The target is a bacterial four-helix bundle protein.

Target sequence: MKDNIVKDKSKIFAIEVINLYKYLYDVKKEFVMSKQLLRSGTSIGANIAESECAISRKDFLLKIYISLKECAETKYWLELLYATKFINEKEFANTIKNCEELRRILSATTKTVRTNLNKKI

Starting minibinder sequence: QNSWVKFSKEELERIKAAGRQLVEQFVGSGAALSSQSYVSDEELQEILAFLEEYVKADEAAEAQ

Predicted complex (target, then binder):
């Protein structure tokens, strides 16, 4: 498989989320939102990886759609953790930008897929 | 709260290029021509409608 920018970025982001989870769990003793953040934040990349195995354009689009929903959920948990002061402004700003970058890449992906569908059957 | 997230013109172009790359790699796999699917036509239309709202929102934000 050739270089895959979004796959690489989503893996880097997943690692950031795992490290943030460890900090929240081990240091801040936050055990509930941190688990939700871990699940949604690592699922973004998992669904992108699954999209490489899609059997059709429809199934590819389904995986991208799921990844987009995981981005939205991840943003929600990050916002709550910031609002409740479990993470500071620097931790929040960096993580939310990386999450939004992934979301925008996936959004652009769907635009390109839609164009291809209109041109072919 | 998108006030915390701003992308430069250059970052937006890299984002768009990354999105195109993902599709191009999938199209190159040959699966893009397959009629097989776990997704019904009705489900596909719902997914497309949802995704269109994301695309519209991003385009509106870029226009400002």
């Amino acid at each position: 498989m050739k270089d895959n920018i979004v796959k690489d970025k989503s893996k880097i982001f997943a690692i950031e989320v795992i490290n943030l989870y460890k900090y929240l769990y081990d240091v801040k003793k936050e055990f509930v939102m941190s688990k939700q953040l871990l699940r949604s934040g690592t699922s973004i990349g998992a669904n992108i990886a699954e999209s490489e195995c899609a059997i059709s354009r429809k199934d590819f689009l389904l995986k991208i759609y799921i990844s987009l929903k995981e981005c939205a959920e991840t943003k929600y948990w990050l916002e709550l953790l910031y609002a409740t002061k479990f993470i500071n402004e620097k931790e929040f700003a960096n993580t939310i930008k990386n999450c939004e970058e992934l979301r925008r890449i996936l959004s652009a992906t769907t635009k390109t897929v839609r164009t291809n569908l209109n041109k072919k059957i | 709260q998108n006030s915390w997230v701003k992308f430069s013109k250059e970052e937006l172009e890299r984002i768009k290029a990354a999105g195109r790359q993902l599709v191009e790699q999938f199209v190159g796999s040959g699966a893009a021509l397959s009629s097989q699917s776990y997704v019904s036509d009705e489900e596909l239309q719902e997914i497309l409608a949802f995704l269109e709202e994301y695309v519209k929102a991003d385009e509106a934000a870029e226009a400002q």

All structures and binding effects described here are computed, and none has been measured.

Carrying isoleucine in place of Ala31 and valine in place of Glu62, the binder is predicted to bind worse than the starting sequence, which remains the working design. Binder loop residue Ala31 rests against target Ile55, and Glu62, in the binder's second helix, forms a salt bridge with target Arg104. The variant cannot be placed reliably, but valine cannot supply that charge pairing, a plausible cost.

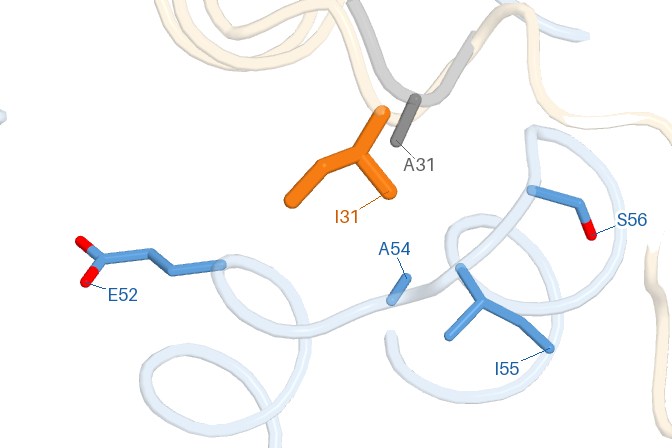
Isoleucine (orange) in place of binder Ala31 (gray), with target Glu52, Ala54, Ile55 and Ser56 in blue. Here and below, any dashes link polar atoms that lie close in one sampled model; the text counts only contacts that most of the models share.

The mutant with asparagine in place of Ile47, alanine in place of Glu52 and arginine in place of Glu59 looks like a step backward in predicted binding. In the second helix, Ile47 lies against target Leu62 and Tyr65, while Glu52 and Glu59 pair with target Arg114 and Lys111. The new contacts are uncertain, but losing a hydrophobic side chain and both acids probably suits this partly nonpolar, partly basic surface poorly.

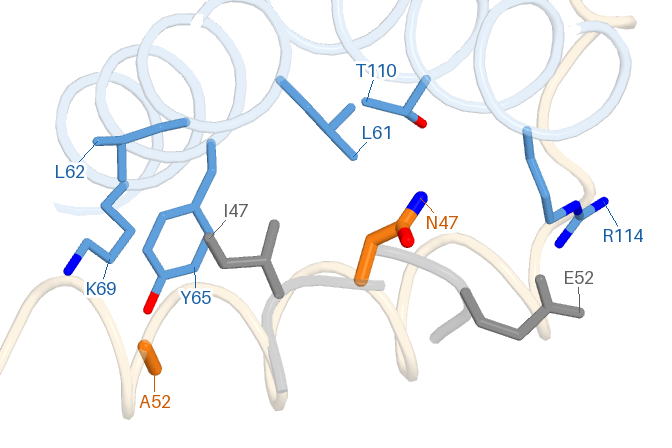
Asparagine in place of binder Ile47 and alanine in place of Glu52, overlaid on the working design's pose with target Leu62, Tyr65 and Arg114.

Here glutamate in place of Phe7 and alanine in place of Phe26 are examined, and predicted binding is greatly diminished. Loop residue Phe7 lies across target Lys97, Glu100, Glu101 and Arg104, and Phe26, in the first helix, meets target Ser56, Arg57 and Phe60. No dependable arrangement emerges for the variant. Either ring, or both, may provide important packing.

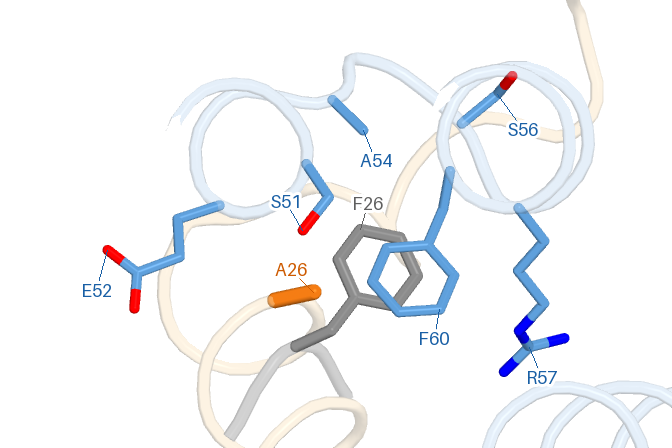
Alanine in place of binder Phe26, with target Ser56, Arg57 and Phe60.

With valine in place of Tyr38 and aspartate in place of Glu59, predicted binding persists essentially unchanged, and neither change is kept. In the loop, valine gives up the tyrosine's packing against target Ile55 and Asp59 but retains the backbone hydrogen bond to the latter. The binder's new aspartate still pairs with target Lys111. The ring therefore appears dispensable and the shorter acid sufficient.

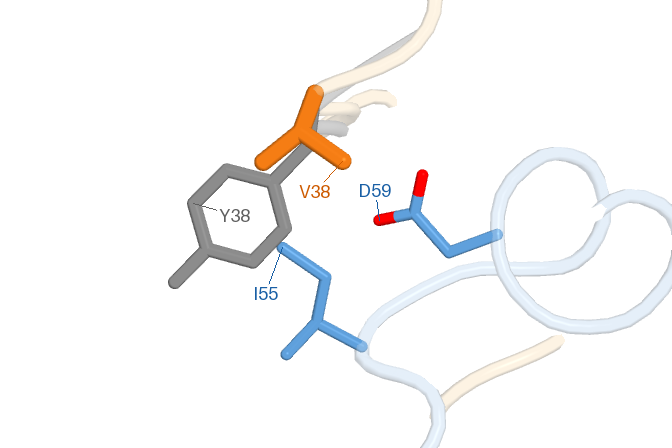
Valine in place of binder Tyr38, with target Ile55 and Asp59.

Carrying asparagine in place of Gln1 and glutamine in place of Ile47, the binder is expected to bind worse than the working design. The terminal Gln1 only grazes target Lys75, whereas Ile47 sits against target Leu62 and Tyr65. A polar amide on that hydrophobic patch is the likelier cause, although the variant's contacts are unresolved.

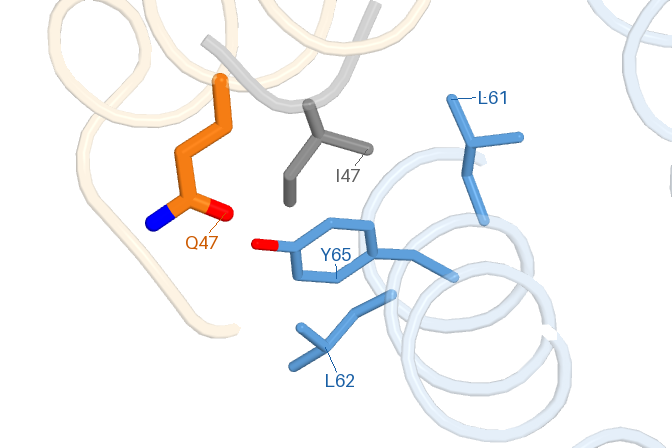
Glutamine in place of binder Ile47, overlaid on the working design's pose with target Leu61, Leu62 and Tyr65.

The mutant with methionine in place of Gln25 and serine in place of Tyr38 looks about even in predicted binding and is not adopted. In the first helix, methionine still touches target Asn4 but loses the glutamine's hydrogen bonds to it and to the target Asp3 backbone. Serine scarcely reaches target Asp59. New packing of binder Leu48 against target Arg114, and of binder Leu51 against target Leu68, may offset these losses.

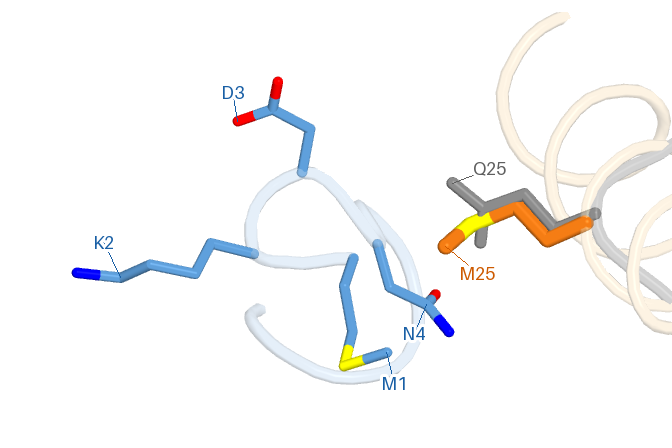
Methionine in place of binder Gln25, with target Asp3 and Asn4.

This round examines asparagine in place of Phe7 and phenylalanine in place of Gln25, which together diminish computed binding. The variant has no reliable placement. Asparagine probably covers less of the target helix around Glu100 and Glu101 than the ring does. Phenylalanine cannot reproduce the hydrogen bonds to target Asp3 and Asn4, but the methionine variant tolerates their loss, pointing instead to position 7 or to the added bulk at 25.

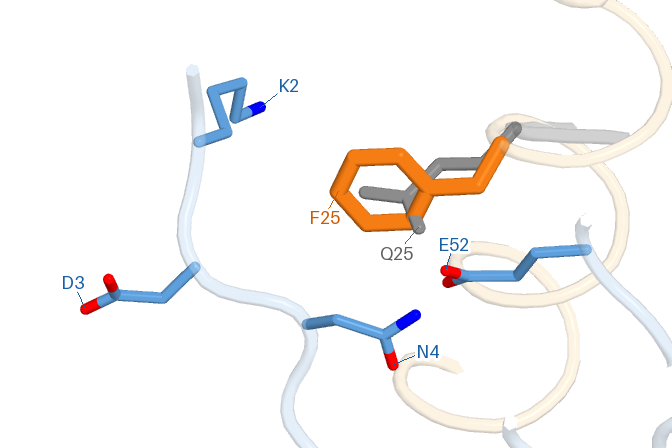
Phenylalanine in place of binder Gln25, with target Lys2, Asp3, Asn4 and Glu52.

With arginine in place of Phe7 and asparagine in place of Gln21, predicted binding deteriorates. Gln21, in the first helix, touches target Ile5 and hydrogen-bonds to the backbone of target Asp3 and Ile5. No trustworthy model of the variant is available, but the shorter amide may fall short of that backbone, and arginine may substitute poorly for a ring near target Lys97 and Arg104.

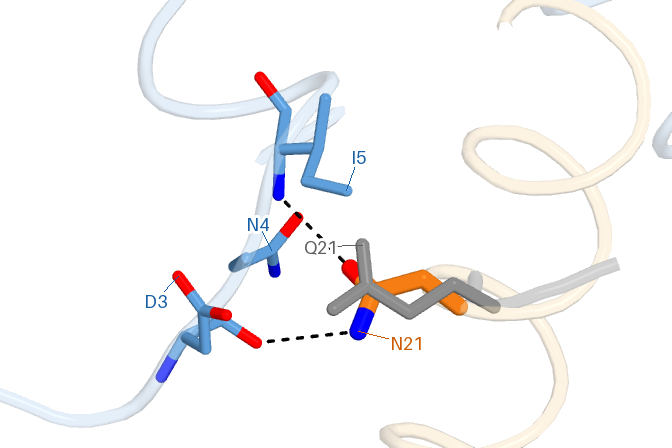
Asparagine in place of binder Gln21, with target Asp3, Asn4 and Ile5.

Carrying aspartate in place of both Leu33 and Glu62, the binder is predicted to bind better and becomes the working design. Loop residue Leu33 has no consistent partner, whereas Asp33 forms a salt bridge with target Lys120. Binder Asp62 preserves the bridge to target Arg104, which binder Asp58 now joins, although a few contacts elsewhere lapse. The added charge pairing plausibly explains the gain, but neither change is tested alone.

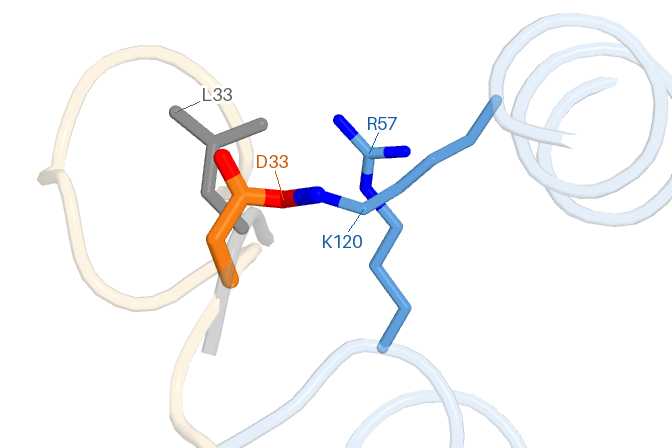
Aspartate in place of binder Leu33, with target Arg57 and Lys120.

The mutant with histidine in place of Leu22 looks equivalent in modelled binding and is set aside. From the first helix, histidine keeps the leucine's contacts with target Val6, Phe60 and Thr109, reaches target Ile64, and hydrogen-bonds to target Ser51 and Thr109. These gains may be cancelled by the cost of burying a polar ring and by the loss of binder Gly19's backbone bond to target Thr109.

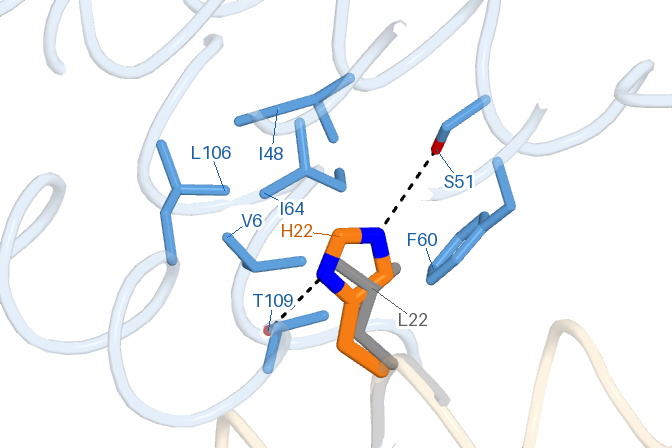
Histidine in place of binder Leu22, with target Val6, Ser51, Phe60, Ile64 and Thr109.

Here tyrosine in place of Ser37 is examined, and predicted binding falls sharply. The small loop serine hydrogen-bonds to target Asp59. This single change accounts for the loss, though its geometry is undetermined. Most likely, the large ring neither fits the space nor puts its hydroxyl where serine does.

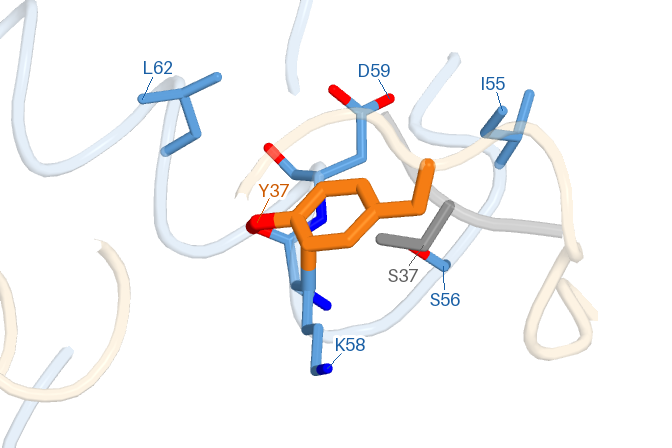
Tyrosine in place of binder Ser37, with target Ser56, Lys58 and Asp59.

With leucine in place of Gln36 and histidine in place of Asp41, computed binding deteriorates. Loop residue Gln36 only brushes the target, and the leucine gains a backbone hydrogen bond to target Ser56. In the second helix, however, histidine loses the aspartate's salt bridge to target Lys58 and finds no lasting partner. That loss probably outweighs the new bond.

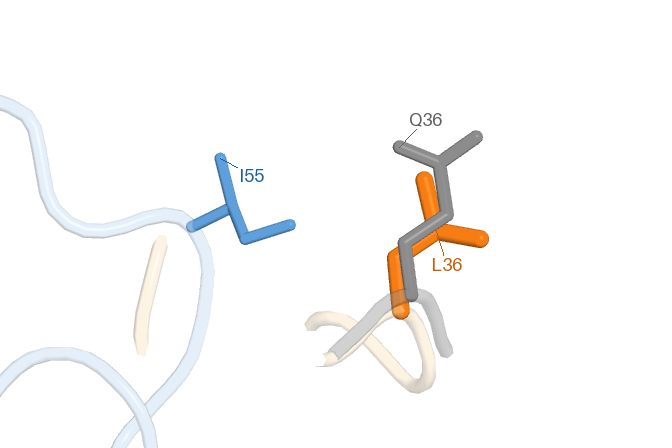
Leucine in place of binder Gln36, with target Ile55.

Carrying histidine in place of Phe7, asparagine in place of Leu22 and tyrosine in place of Gln36, the binder is predicted to bind worse. Histidine only skims target Glu100 and Glu101, where phenylalanine sits closely. Asparagine hydrogen-bonds to target Thr109 but loses contact with target Phe60, while tyrosine gains a backbone bond to target Ser56. Reduced packing at binder positions 7 and 22 is a reasonable explanation, though the effects cannot be separated.

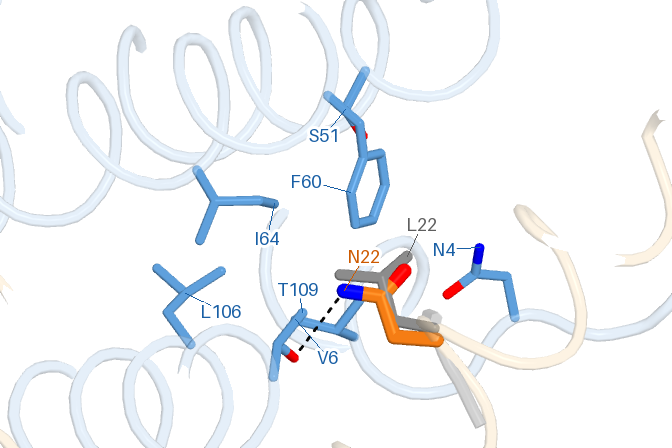
Asparagine in place of binder Leu22, with target Val6, Phe60 and Thr109.

The mutant with aspartate in place of Ser34 looks like a large improvement in predicted binding and becomes the working design. The loop serine hydrogen-bonds to the backbone of target Ile55. Aspartate instead engages target Arg57 through both a salt bridge and a hydrogen bond to its backbone, and touches target Ile121. Nearby, binder Asp33 gains a backbone bond with target Ile55, and binder Ser37 bonds to target Ser56. The carboxylate appears both to complement the arginine and to settle the surrounding loop.

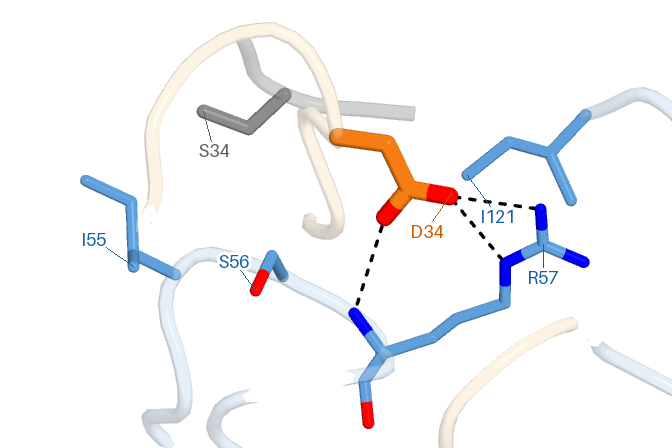
Aspartate in place of binder Ser34, with target Ile55, Ser56, Arg57 and Ile121.

This round examines tyrosine in place of Ile15, leucine in place of Ala32 and aspartate in place of Phe50. Predicted binding is enhanced, and all three enter the working design. In the first helix, tyrosine retains contact with target Glu101, Arg104 and Ile105 and adds a hydrogen bond to Glu101. In the second, aspartate stays against target Tyr65 and forms a hydrogen bond that phenylalanine cannot. The loop leucine touches target Ser56, as alanine does. Adding polar bonds while keeping packing may explain the gain, but no single change can be credited.

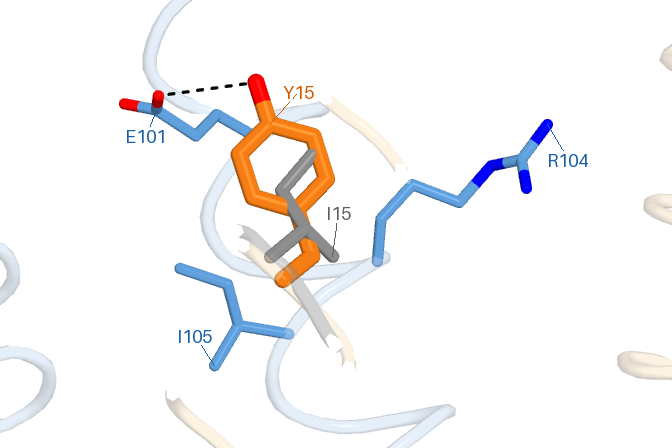
Tyrosine in place of binder Ile15, with target Glu101, Arg104 and Ile105.

With arginine in place of Tyr15, alanine in place of Phe26 and tryptophan in place of Val39, predicted binding deteriorates severely. The variant cannot be positioned with confidence. Arginine replaces a ring bonded to target Glu101 with a positive charge near target Arg104, and alanine removes the ring lying against target Arg57 and Phe60. Tryptophan may crowd the site where the loop valine meets target Lys58, Asp59 and Leu62. Any of these could contribute.

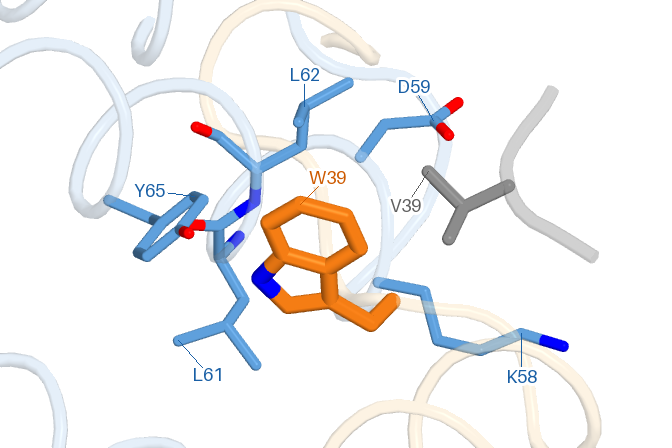
Tryptophan in place of binder Val39, overlaid on the working design's pose with target Lys58, Asp59 and Leu62.

Carrying glutamine in place of Leu12 and tyrosine in place of Ala31, the binder is expected to bind worse than the working design. Both before and after, first-helix position 12 makes only marginal contact with target Arg104, as loop position 31 does with target Ile55. A hydrogen bond between binder Trp4 and target Glu79 disappears, but the local contacts do not explain the result.

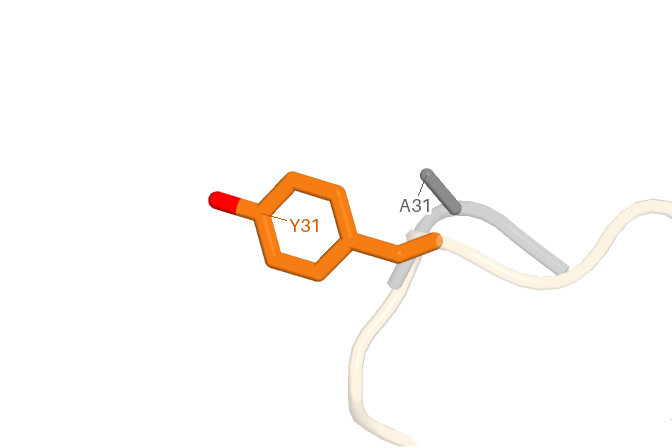
Tyrosine in place of binder Ala31, with no target residue near enough to be drawn.

The best design overall carries Tyr15, Leu32, Asp33, Asp34, Asp50 and Asp62, and is predicted to bind far better than the starting sequence, with a confidently modelled interface.

Final sequence: QNSWVKFSKEELERYKAAGRQLVEQFVGSGALDDSQSYVSDEELQEILADLEEYVKADEAADAQ

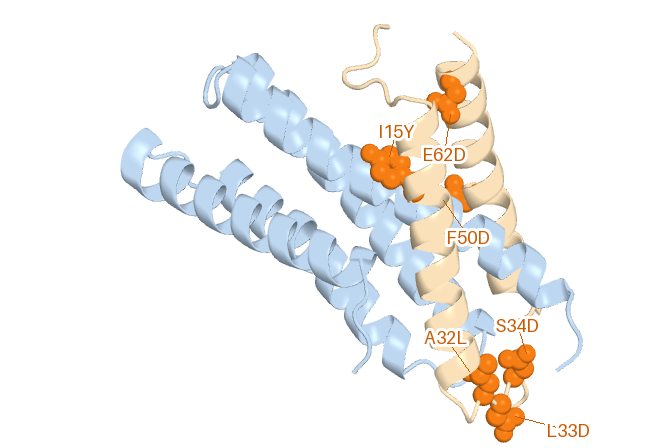
The final complex, with the target in pale blue, the binder in pale orange and side chains that differ from the start as orange spheres.

Against this target, the predictions favor acidic side chains facing its basic residues. The clearest case is binder Asp34 opposite target Arg57. Binder Asp41, Glu52 and Asp62 likewise meet target Lys58, Arg114 and Arg104, although their support comes from combined changes. The predictions also favor phenylalanine at binder positions 7 and 26, against target Glu100 to Arg104 and around target Phe60 respectively, and a hydrophobic residue at 47 against target Leu62 and Tyr65. Side chains that both pack and hydrogen-bond appear to suit binder positions 15 and 50, and a small hydrogen-bonding residue suits 37.

In the models, the binder tolerates histidine at 22, methionine at 25 and smaller residues at 38. The predictions argue most directly against a bulky ring at 37. Less directly, they disfavor tryptophan at 39, replacement of either interface phenylalanine at 7 or 26, a polar amide at 47, and removal of the acids that pair with the target's lysines and arginines.